# Nanobody substitutions against a Ruminococcus AraC/XylS-type protein

The target was a Ruminococcus protein containing an AraC/XylS-type helix-turn-helix domain.

Target sequence: MRSNDGITPTEKALAEETFAFCMEHLQEHYTIAYLSGRAGVSPTKLKQVFRRVYGASLFAYIRRAKMDFAARELAKSNCRIIDIAEACGYDNASKFSAAFRAVHGITPRAYRNQIRSQEPSLSSE

Starting nanobody (VHH) sequence: DVQLQASGGGSVQAGGSLRLSCVASQNVSDFLFVGWYRQVPGSQRERVALIHEDEKILAGSVEGRFTISRDNAKNSIYLQMNNLKPEDSAVYYCRALGLRSYWGQGTQVTVSS

Predicted complex (target, then binder):
């Protein structure tokens, strides 16, 4: 009932376009000044609209999306943690680990070890 | 490596419908996002639609006419295109973004007036 209340189609499109753009350029670091300039609105307007549409600040939402994707990669692939970090735009394993811990509560390595130890096909032997 | 195979293009009269399919060599839910893009000669490839988690984002020019969906059991994503217009004519590409970007081969959509 209130999920779309007060959100215009233009505001919804603005937030969605900004999100899609950031996700398409995952390895880049954009300022609010750049993103708002690209969108043709003030930084304040972009932040307000994004929070109304997504329920979170823009950069926190992008970080959560990146770290959820990283968690899936840690669980499902044998890719090195540094390669996953680079795909998410982190050039430093320590910064990646801090961001991952902020979202998921444990380090990427601990997360991978925890998920792998719960895999039933390997635990039988 | 990830392989994407797009199909379903063709020629149709304005107002008609087409459904594009893209089959991936791995689970489509494993990607950060999957989506459809289109390109006309001389222009940059433009986003038509994408899926991130359960969120579907459509370009404004196709909102209300196109629908994006996925079928995880078939490792497939689809683009249902209704009420097609001549300006929808383009080569359509599916895309999956994982640790790197993967693109399908294009499929031509031609809408005659």
């Amino acid at each position: 009932m209130r999920s779309n209340d007060g959100i215009t189609p233009t505001e919804k499109a603005l937030a969605e376009e900004t999100f899609a753009f950031c996700m398409e350029h995952l390895q880049e670091h954009y300022t609010i000044a750049y993103l708002s300039g690209r969108a043709g609105v003030s930084p304040t307007k972009l932040k307000q609209v994004f929070r109304r549409v997504y329920g979170a600040s823009l950069f926190a939402y992008i970080r959560r999306a990146k770290m959820d994707f990283a968690a899936r990669e840690l669980a499902k692939s044998n890719c090195r943690i540094i390669d996953i970090a680079e795909a998410c735009g982190y050039d430093n394993a320590s910064k990646f680990s801090a961001a991952f811990r902020a979202v998921h509560g444990i380090t990427p390595r601990a997360y991978r070890n925890q998920i792998r130890s719960q895999e039933p096909s390997l635990s039988s032997e | 490596d990830v392989q994407l195979q797009a199909s379903g293009g063709g020629s149709v009269q304005a107002g008609g419908s087409l459904r594009l399919s893209c089959v991936a060599s791995q689970n489509v839910s494993d990607f950060l996002f999957v989506g459809w893009y289109r390109q006309v000669p001389g222009s940059q490839r433009e986003r038509v639609a994408l899926i991130h988690e359960d969120e579907k984002i459509l370009a404004g020019s196709v909102e209300g006419r196109f629908t994006i969906s996925r079928d995880n059991a078939k490792n497939s994503i689809y683009l249902q295109m209704n009420n097609l217009k001549p300006e929808d004519s383009a080569v359509y590409y599916c895309r999956a973004l994982g640790l790197r970007s993967y693109w399908g081969q294009g499929t031509q959509v031609t809408v005659s007036s």

The target site was mostly helical, with nonpolar F19, A20, M23, L26, A65, F69, C79, I84 and A87 among charged residues such as E16, E17, E24, D68, R72 and K76. Numbering was sequential along each chain, without an antibody scheme. All structures and binding outcomes were computed, not measured. Each variant was built from and compared with the reference, the best design up to that point.

## 1. Positions 32 and 55

With L to F at position 32 in CDR1 and E to L at position 55 in CDR2, the variant was a predicted improvement and became the reference. Binder F32 kept leucine's contacts with target M23, L26 and F69 and added A65. Binder L55 gave up a hydrogen bond to target Y54 but still touched it, reached F19 and removed a negative charge near E16. Greater nonpolar coverage may have helped, although the two effects were not separated.

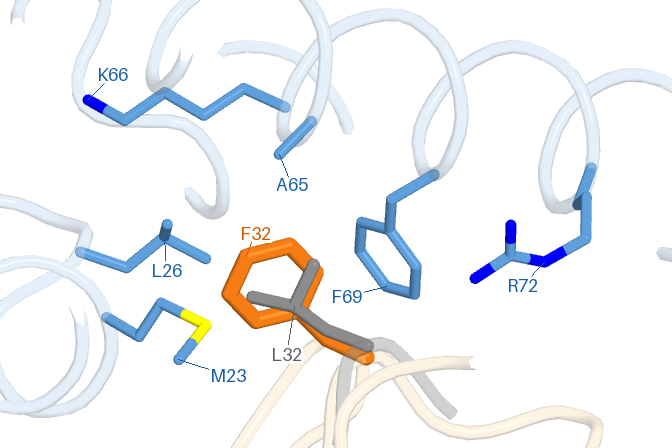
L to F at position 32 near target M23, L26, A65 and F69, with the old side chain gray, the new one orange and target residues blue. These views use one predicted model apiece and draw its polar contacts as dashes; the text counts only contacts that most of the models share.

## 2. Positions 33 and 52

F to W at position 33 in CDR1 and H to Y at position 52 in CDR2 did not move predicted binding appreciably, and neither was retained. Binder W33 stayed against target M23 and E24 and added a hydrogen bond to the M23 backbone. Binder Y52, like histidine, touched target F19 and M23. Losses elsewhere, including the salt bridge from binder E53 to target R72, may have offset the gains.

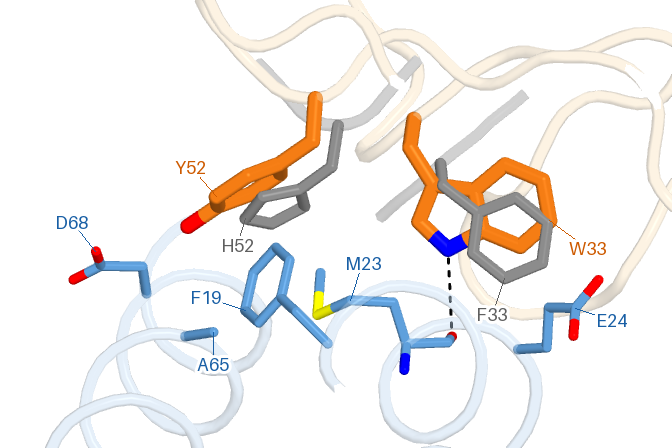
H to Y at position 52 and F to W at position 33, with target F19, M23 and E24.

## 3. Positions 31 and 58

The variant with F to P at position 31 in CDR1 and L to N at position 58 in CDR2 was expected to bind less avidly and was discarded. Binder F31 had only grazed target F69 and R72, whereas proline made a backbone hydrogen bond to R72. Neither residue at position 58 held a steady contact. Binder L50, L55 and L97 each lost a packing contact, suggesting an indirect cost.

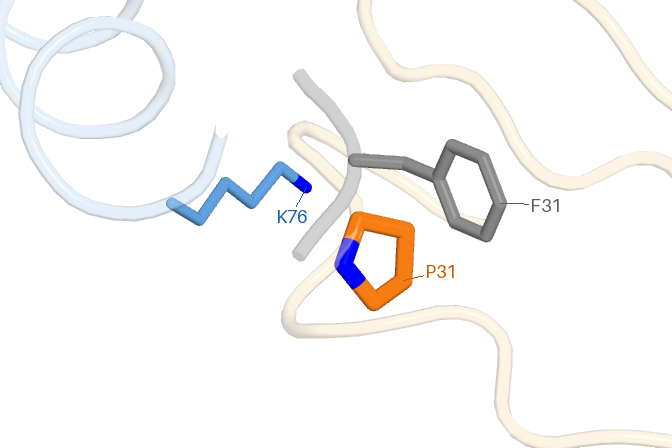
F to P at position 31, with target K76.

## 4. Positions 31 and 57

In silico, F to L at position 31 and I to Y at position 57 in CDR2 lowered predicted affinity sharply, and both were dropped. Binder L31 lost even phenylalanine's marginal contacts. Binder Y57 kept isoleucine's contacts with target E16 and A20 and added a hydrogen bond to E17. However, binder F32 separated from target L26 and A65, and binder F33 from target E24, so disturbed CDR1 packing was a plausible cause.

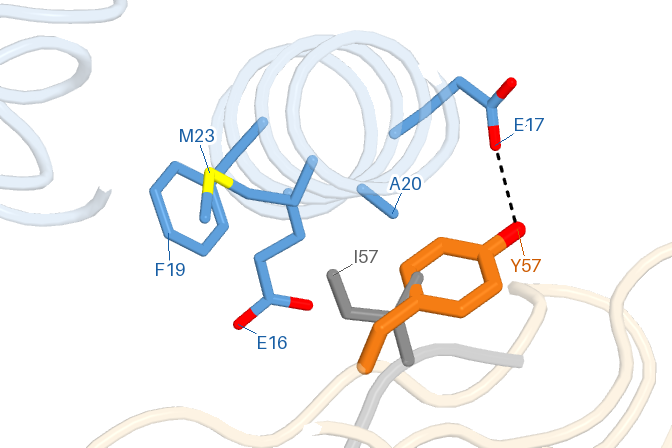
I to Y at position 57, with target E16, E17 and A20.

## 5. Positions 52 and 97

H to Y at position 52, paired with L to Q at position 97 in CDR3, looked like a step forward in the models and gave the new reference. Binder Y52 retained target F19 and M23, reached A65 and formed a hydrogen bond to D68, a fitting use of its longer ring and hydroxyl. Binder Q97 lost leucine's contact with target L26. Tyrosine made the visible gains but had brought no net benefit in variant 2, so it could not take sole credit.

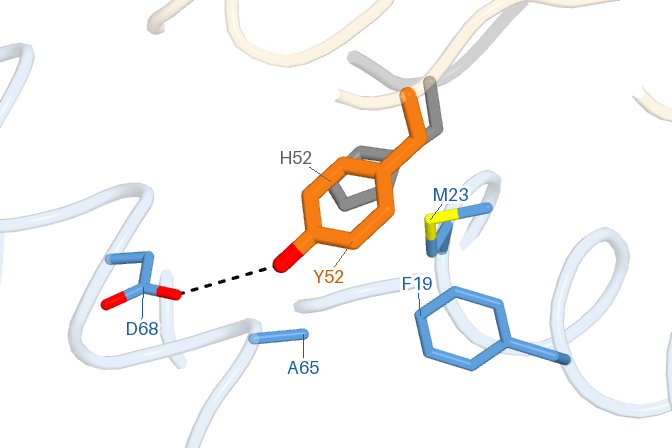
H to Y at position 52, with target F19, M23, A65 and D68.

## 6. Positions 32 and 50

F to Y at position 32 and L to Y at position 50 in CDR2 severely impaired predicted binding and were rejected. Binder Y32 gained a hydrogen bond to the target M23 backbone but lost A65. Binder position 50 exchanged its contact with target M23 for A20 and a hydrogen bond to the E16 backbone. The pose shifted, and binder Y52 lost its bond to target D68, suggesting that the larger, more polar side chains fitted poorly.

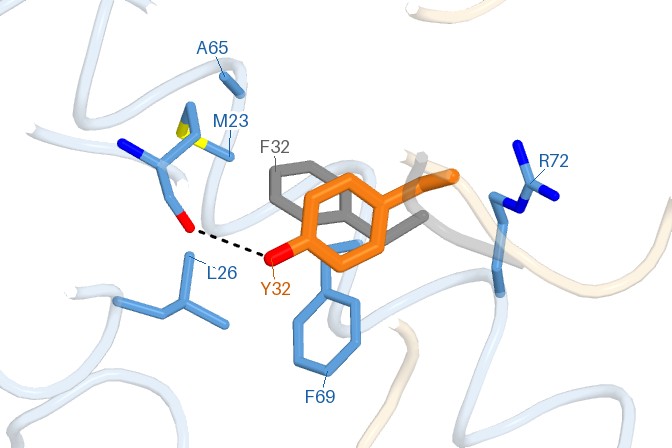
F to Y at position 32, with target M23, L26, A65 and F69.

## 7. Position 53

The variant with E to P at position 53 in CDR2 was predicted to bind more weakly and was not kept. Proline touched target R72 but could not form glutamate's salt bridge, although it removed a like charge near D68. Binder F32 also lost target L26 and A65, and binder F33 lost target M23. Proline's backbone constraint may therefore have disturbed the fit beyond its own position.

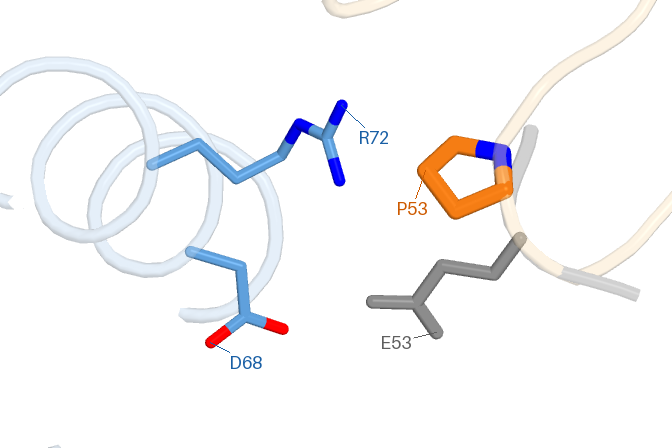
E to P at position 53, with target D68 and R72.

## 8. Positions 98 and 99

G to I at position 98 and L to N at position 99, both in CDR3, reduced computed affinity, and the reference stood. Isoleucine, like glycine, only skimmed target F69 and E73. Binder L99 had rested against target F69, E73 and C79, whereas asparagine merely brushed the first two. A polar amide probably suited this largely nonpolar patch poorly, though replacing the flexible glycine could also have contributed.

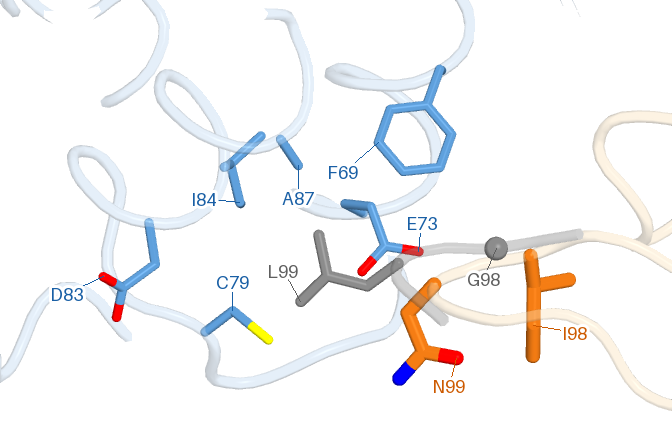
L to N at position 99 and G to I at position 98, with target F69, E73 and C79.

## 9. Positions 30 and 32

D to Y at position 30 and F to Y at position 32, both in CDR1, were a predicted step backward and were set aside. Binder D30 had lain against the oppositely charged target K76, while tyrosine made only glancing contacts there. Binder Y32 kept target M23, L26 and F69 but replaced packing against A65 with a hydrogen bond to its backbone. Either the lost charge or the added hydroxyl could have been responsible.

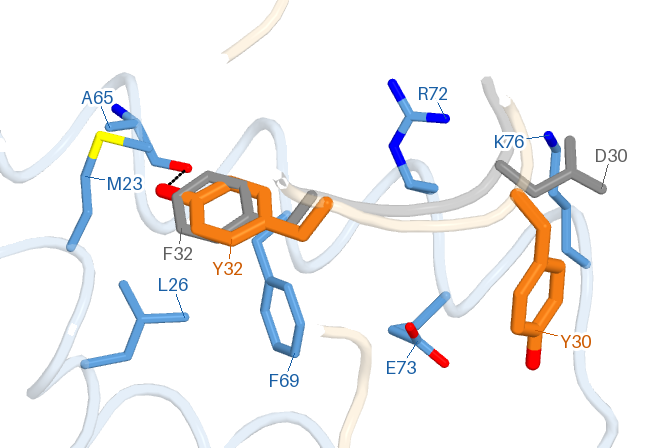
F to Y at position 32 and D to Y at position 30, with target M23, A65, F69 and K76.

## 10. Position 55

L to D at position 55 left predicted binding essentially unchanged and was not adopted. Aspartate lost leucine's contact with target F19 and only grazed Y61. This tolerance of an acidic residue suggested that position 55 contributed little, and weakened charge removal as an explanation for variant 1.

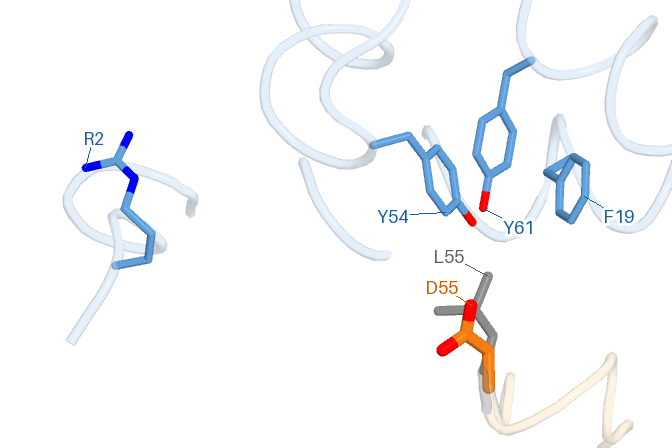
L to D at position 55, with target F19 and Y61.

## 11. Position 33

The variant with F to W at position 33 was predicted to bind more avidly and became the reference. Tryptophan preserved the contacts with target M23 and E24 and added a hydrogen bond to the M23 backbone, presumably through its indole NH. Binder F32, L50 and I57 gained target K66, A20 and F19, respectively, while binder Y52 lost its bond to target D68. This sequence differed from variant 2 only in having Q rather than L at position 97, implying that glutamine helped here, for reasons the contacts did not reveal.

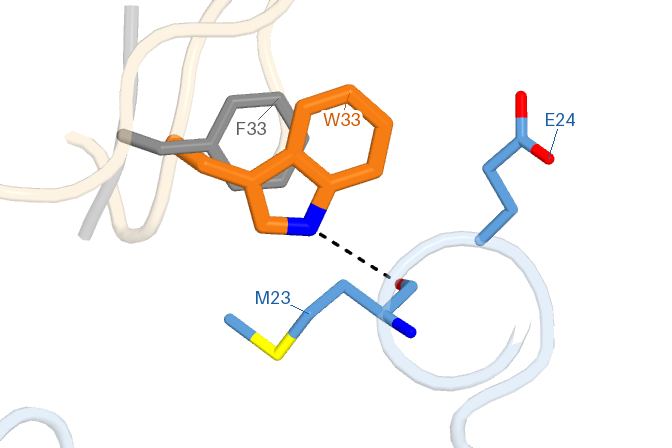
F to W at position 33, with target M23 and E24.

## 12. Positions 54 and 55

D to E at position 54 and L to Q at position 55, both in CDR2, did not appreciably alter computed affinity and were not carried forward. Neither acidic residue at position 54 engaged the target steadily. Binder Q55 kept leucine's contacts with target F19 and Y54, and its added hydrogen bond to Y54 brought no evident benefit.

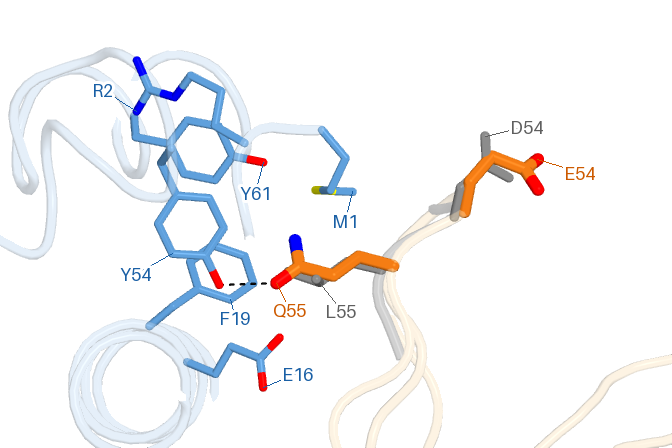
L to Q at position 55 and D to E at position 54, with target F19 and Y54.

## 13. Positions 32 and 53

F to L at position 32 with E to R at position 53 looked neutral in the models, leaving the reference in place. Binder L32 retained target M23, L26, A65 and F69, losing only K66. Binder R53 gave up the salt bridge to target R72 and hardly reached D68. That bridge thus appeared dispensable, consistent with a proline-specific penalty in variant 7.

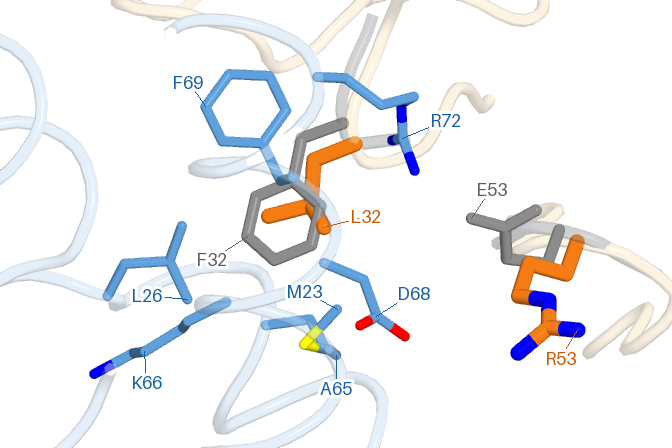
F to L at position 32 and E to R at position 53, with target M23, L26, D68, F69 and R72.

## 14. Position 55

L to F at position 55 made little difference to predicted binding and was not retained. The ring lost leucine's contacts with target F19 and Y54 and only brushed Y61, again suggesting a permissive position.

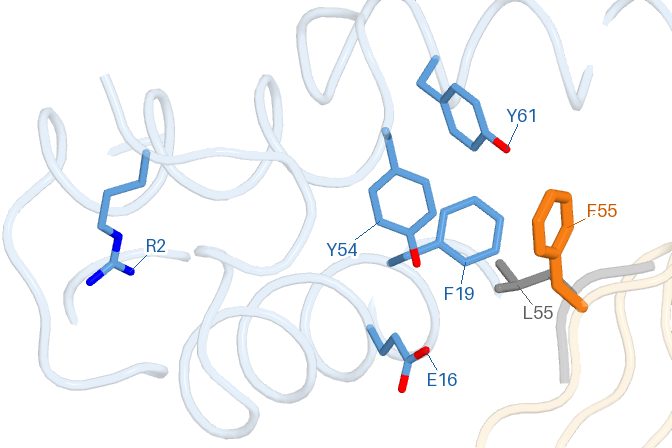
L to F at position 55, with target F19, Y54 and Y61.

## 15. Positions 50 and 97

The variant with L to F at position 50 and Q to L at position 97 was predicted to bind less well and was discarded. Binder F50 touched target M23 instead of A20, while leucine at position 97 contacted target L26, as glutamine did in this reference. Binder I57 lost target F19, and binder L99 lost target I84. The ring may have been too bulky, but the earlier evidence for glutamine also implicated the reversion.

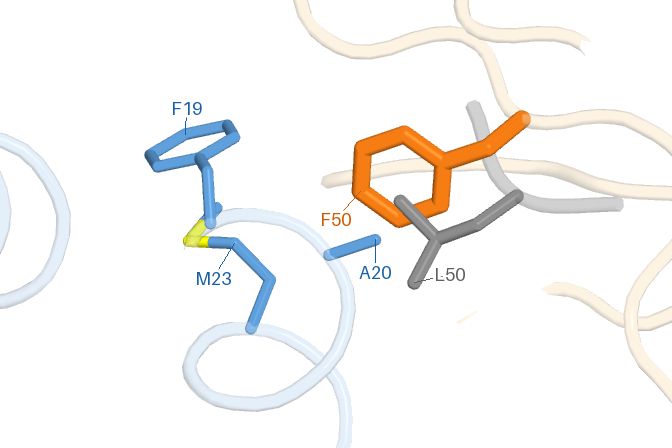
L to F at position 50, with target A20 and M23.

## 16. Positions 97 and 99

In silico, Q to K at position 97 and L to M at position 99 left predicted affinity about the same, and neither was adopted. Binder K97 traded contact with target L26 for a hydrogen bond to the A87 backbone. Binder M99 kept target E73, C79, I84 and A87 and added D83, suggesting that another flexible nonpolar side chain could fill this patch.

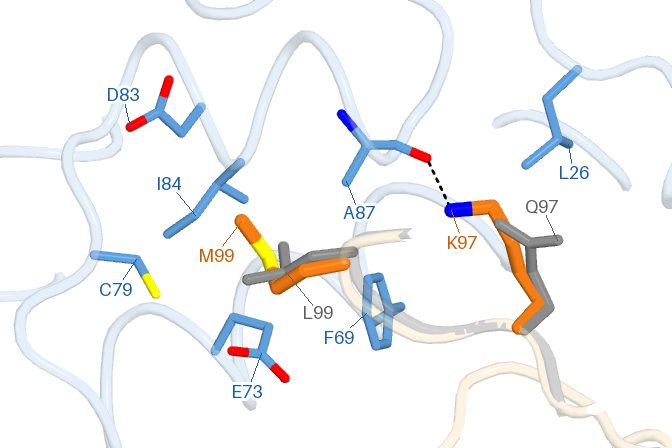
L to M at position 99 and Q to K at position 97, with target L26, C79, D83, I84 and A87.

## Final design and target preferences

Variant 11 was the best overall, with a confidently modelled interface and far better predicted binding than the starting nanobody. It carried L to F at position 32, F to W at 33, H to Y at 52, E to L at 55 and L to Q at 97.

Final sequence: DVQLQASGGGSVQAGGSLRLSCVASQNVSDFFWVGWYRQVPGSQRERVALIYEDLKILAGSVEGRFTISRDNAKNSIYLQMNNLKPEDSAVYYCRAQGLRSYWGQGTQVTVSS

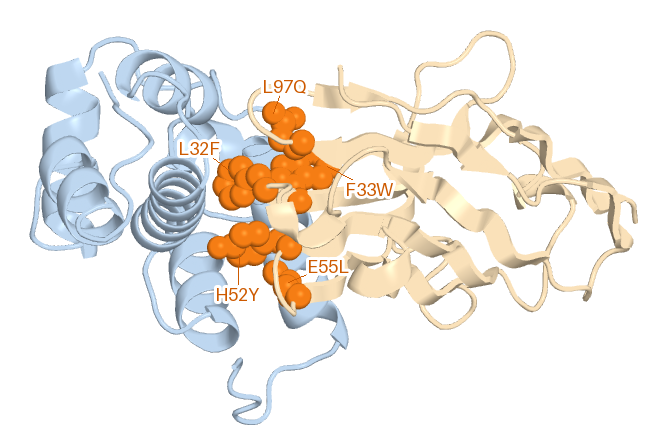
The final complex, with the target pale blue, the binder pale orange and side chains differing from the start as orange spheres.

The predictions favored nonpolar coverage around target M23: F or L at binder position 32, W at 33 with its hydrogen bond to the target backbone, and Y at 52. They also favored L or M at 99 against target C79, I84 and A87, aliphatic L50 and I57 over target A20, and polar Q or K at 97. Binder Y37 and R47 supplied polar contacts to target E24 but were never varied, and binder D30 paired with target K76. Position 55 accepted diverse side chains.

The predictions disfavored proline at binder position 53. Variants with Y at 30, 32 or 57, aromatic residues at 50, replacements of F31, or I98 with N99 also fared worse, although each involved paired substitutions. Overall, the models favored preserving the packing of binder positions 32, 33 and 99 over adding hydrogen bonds at its expense.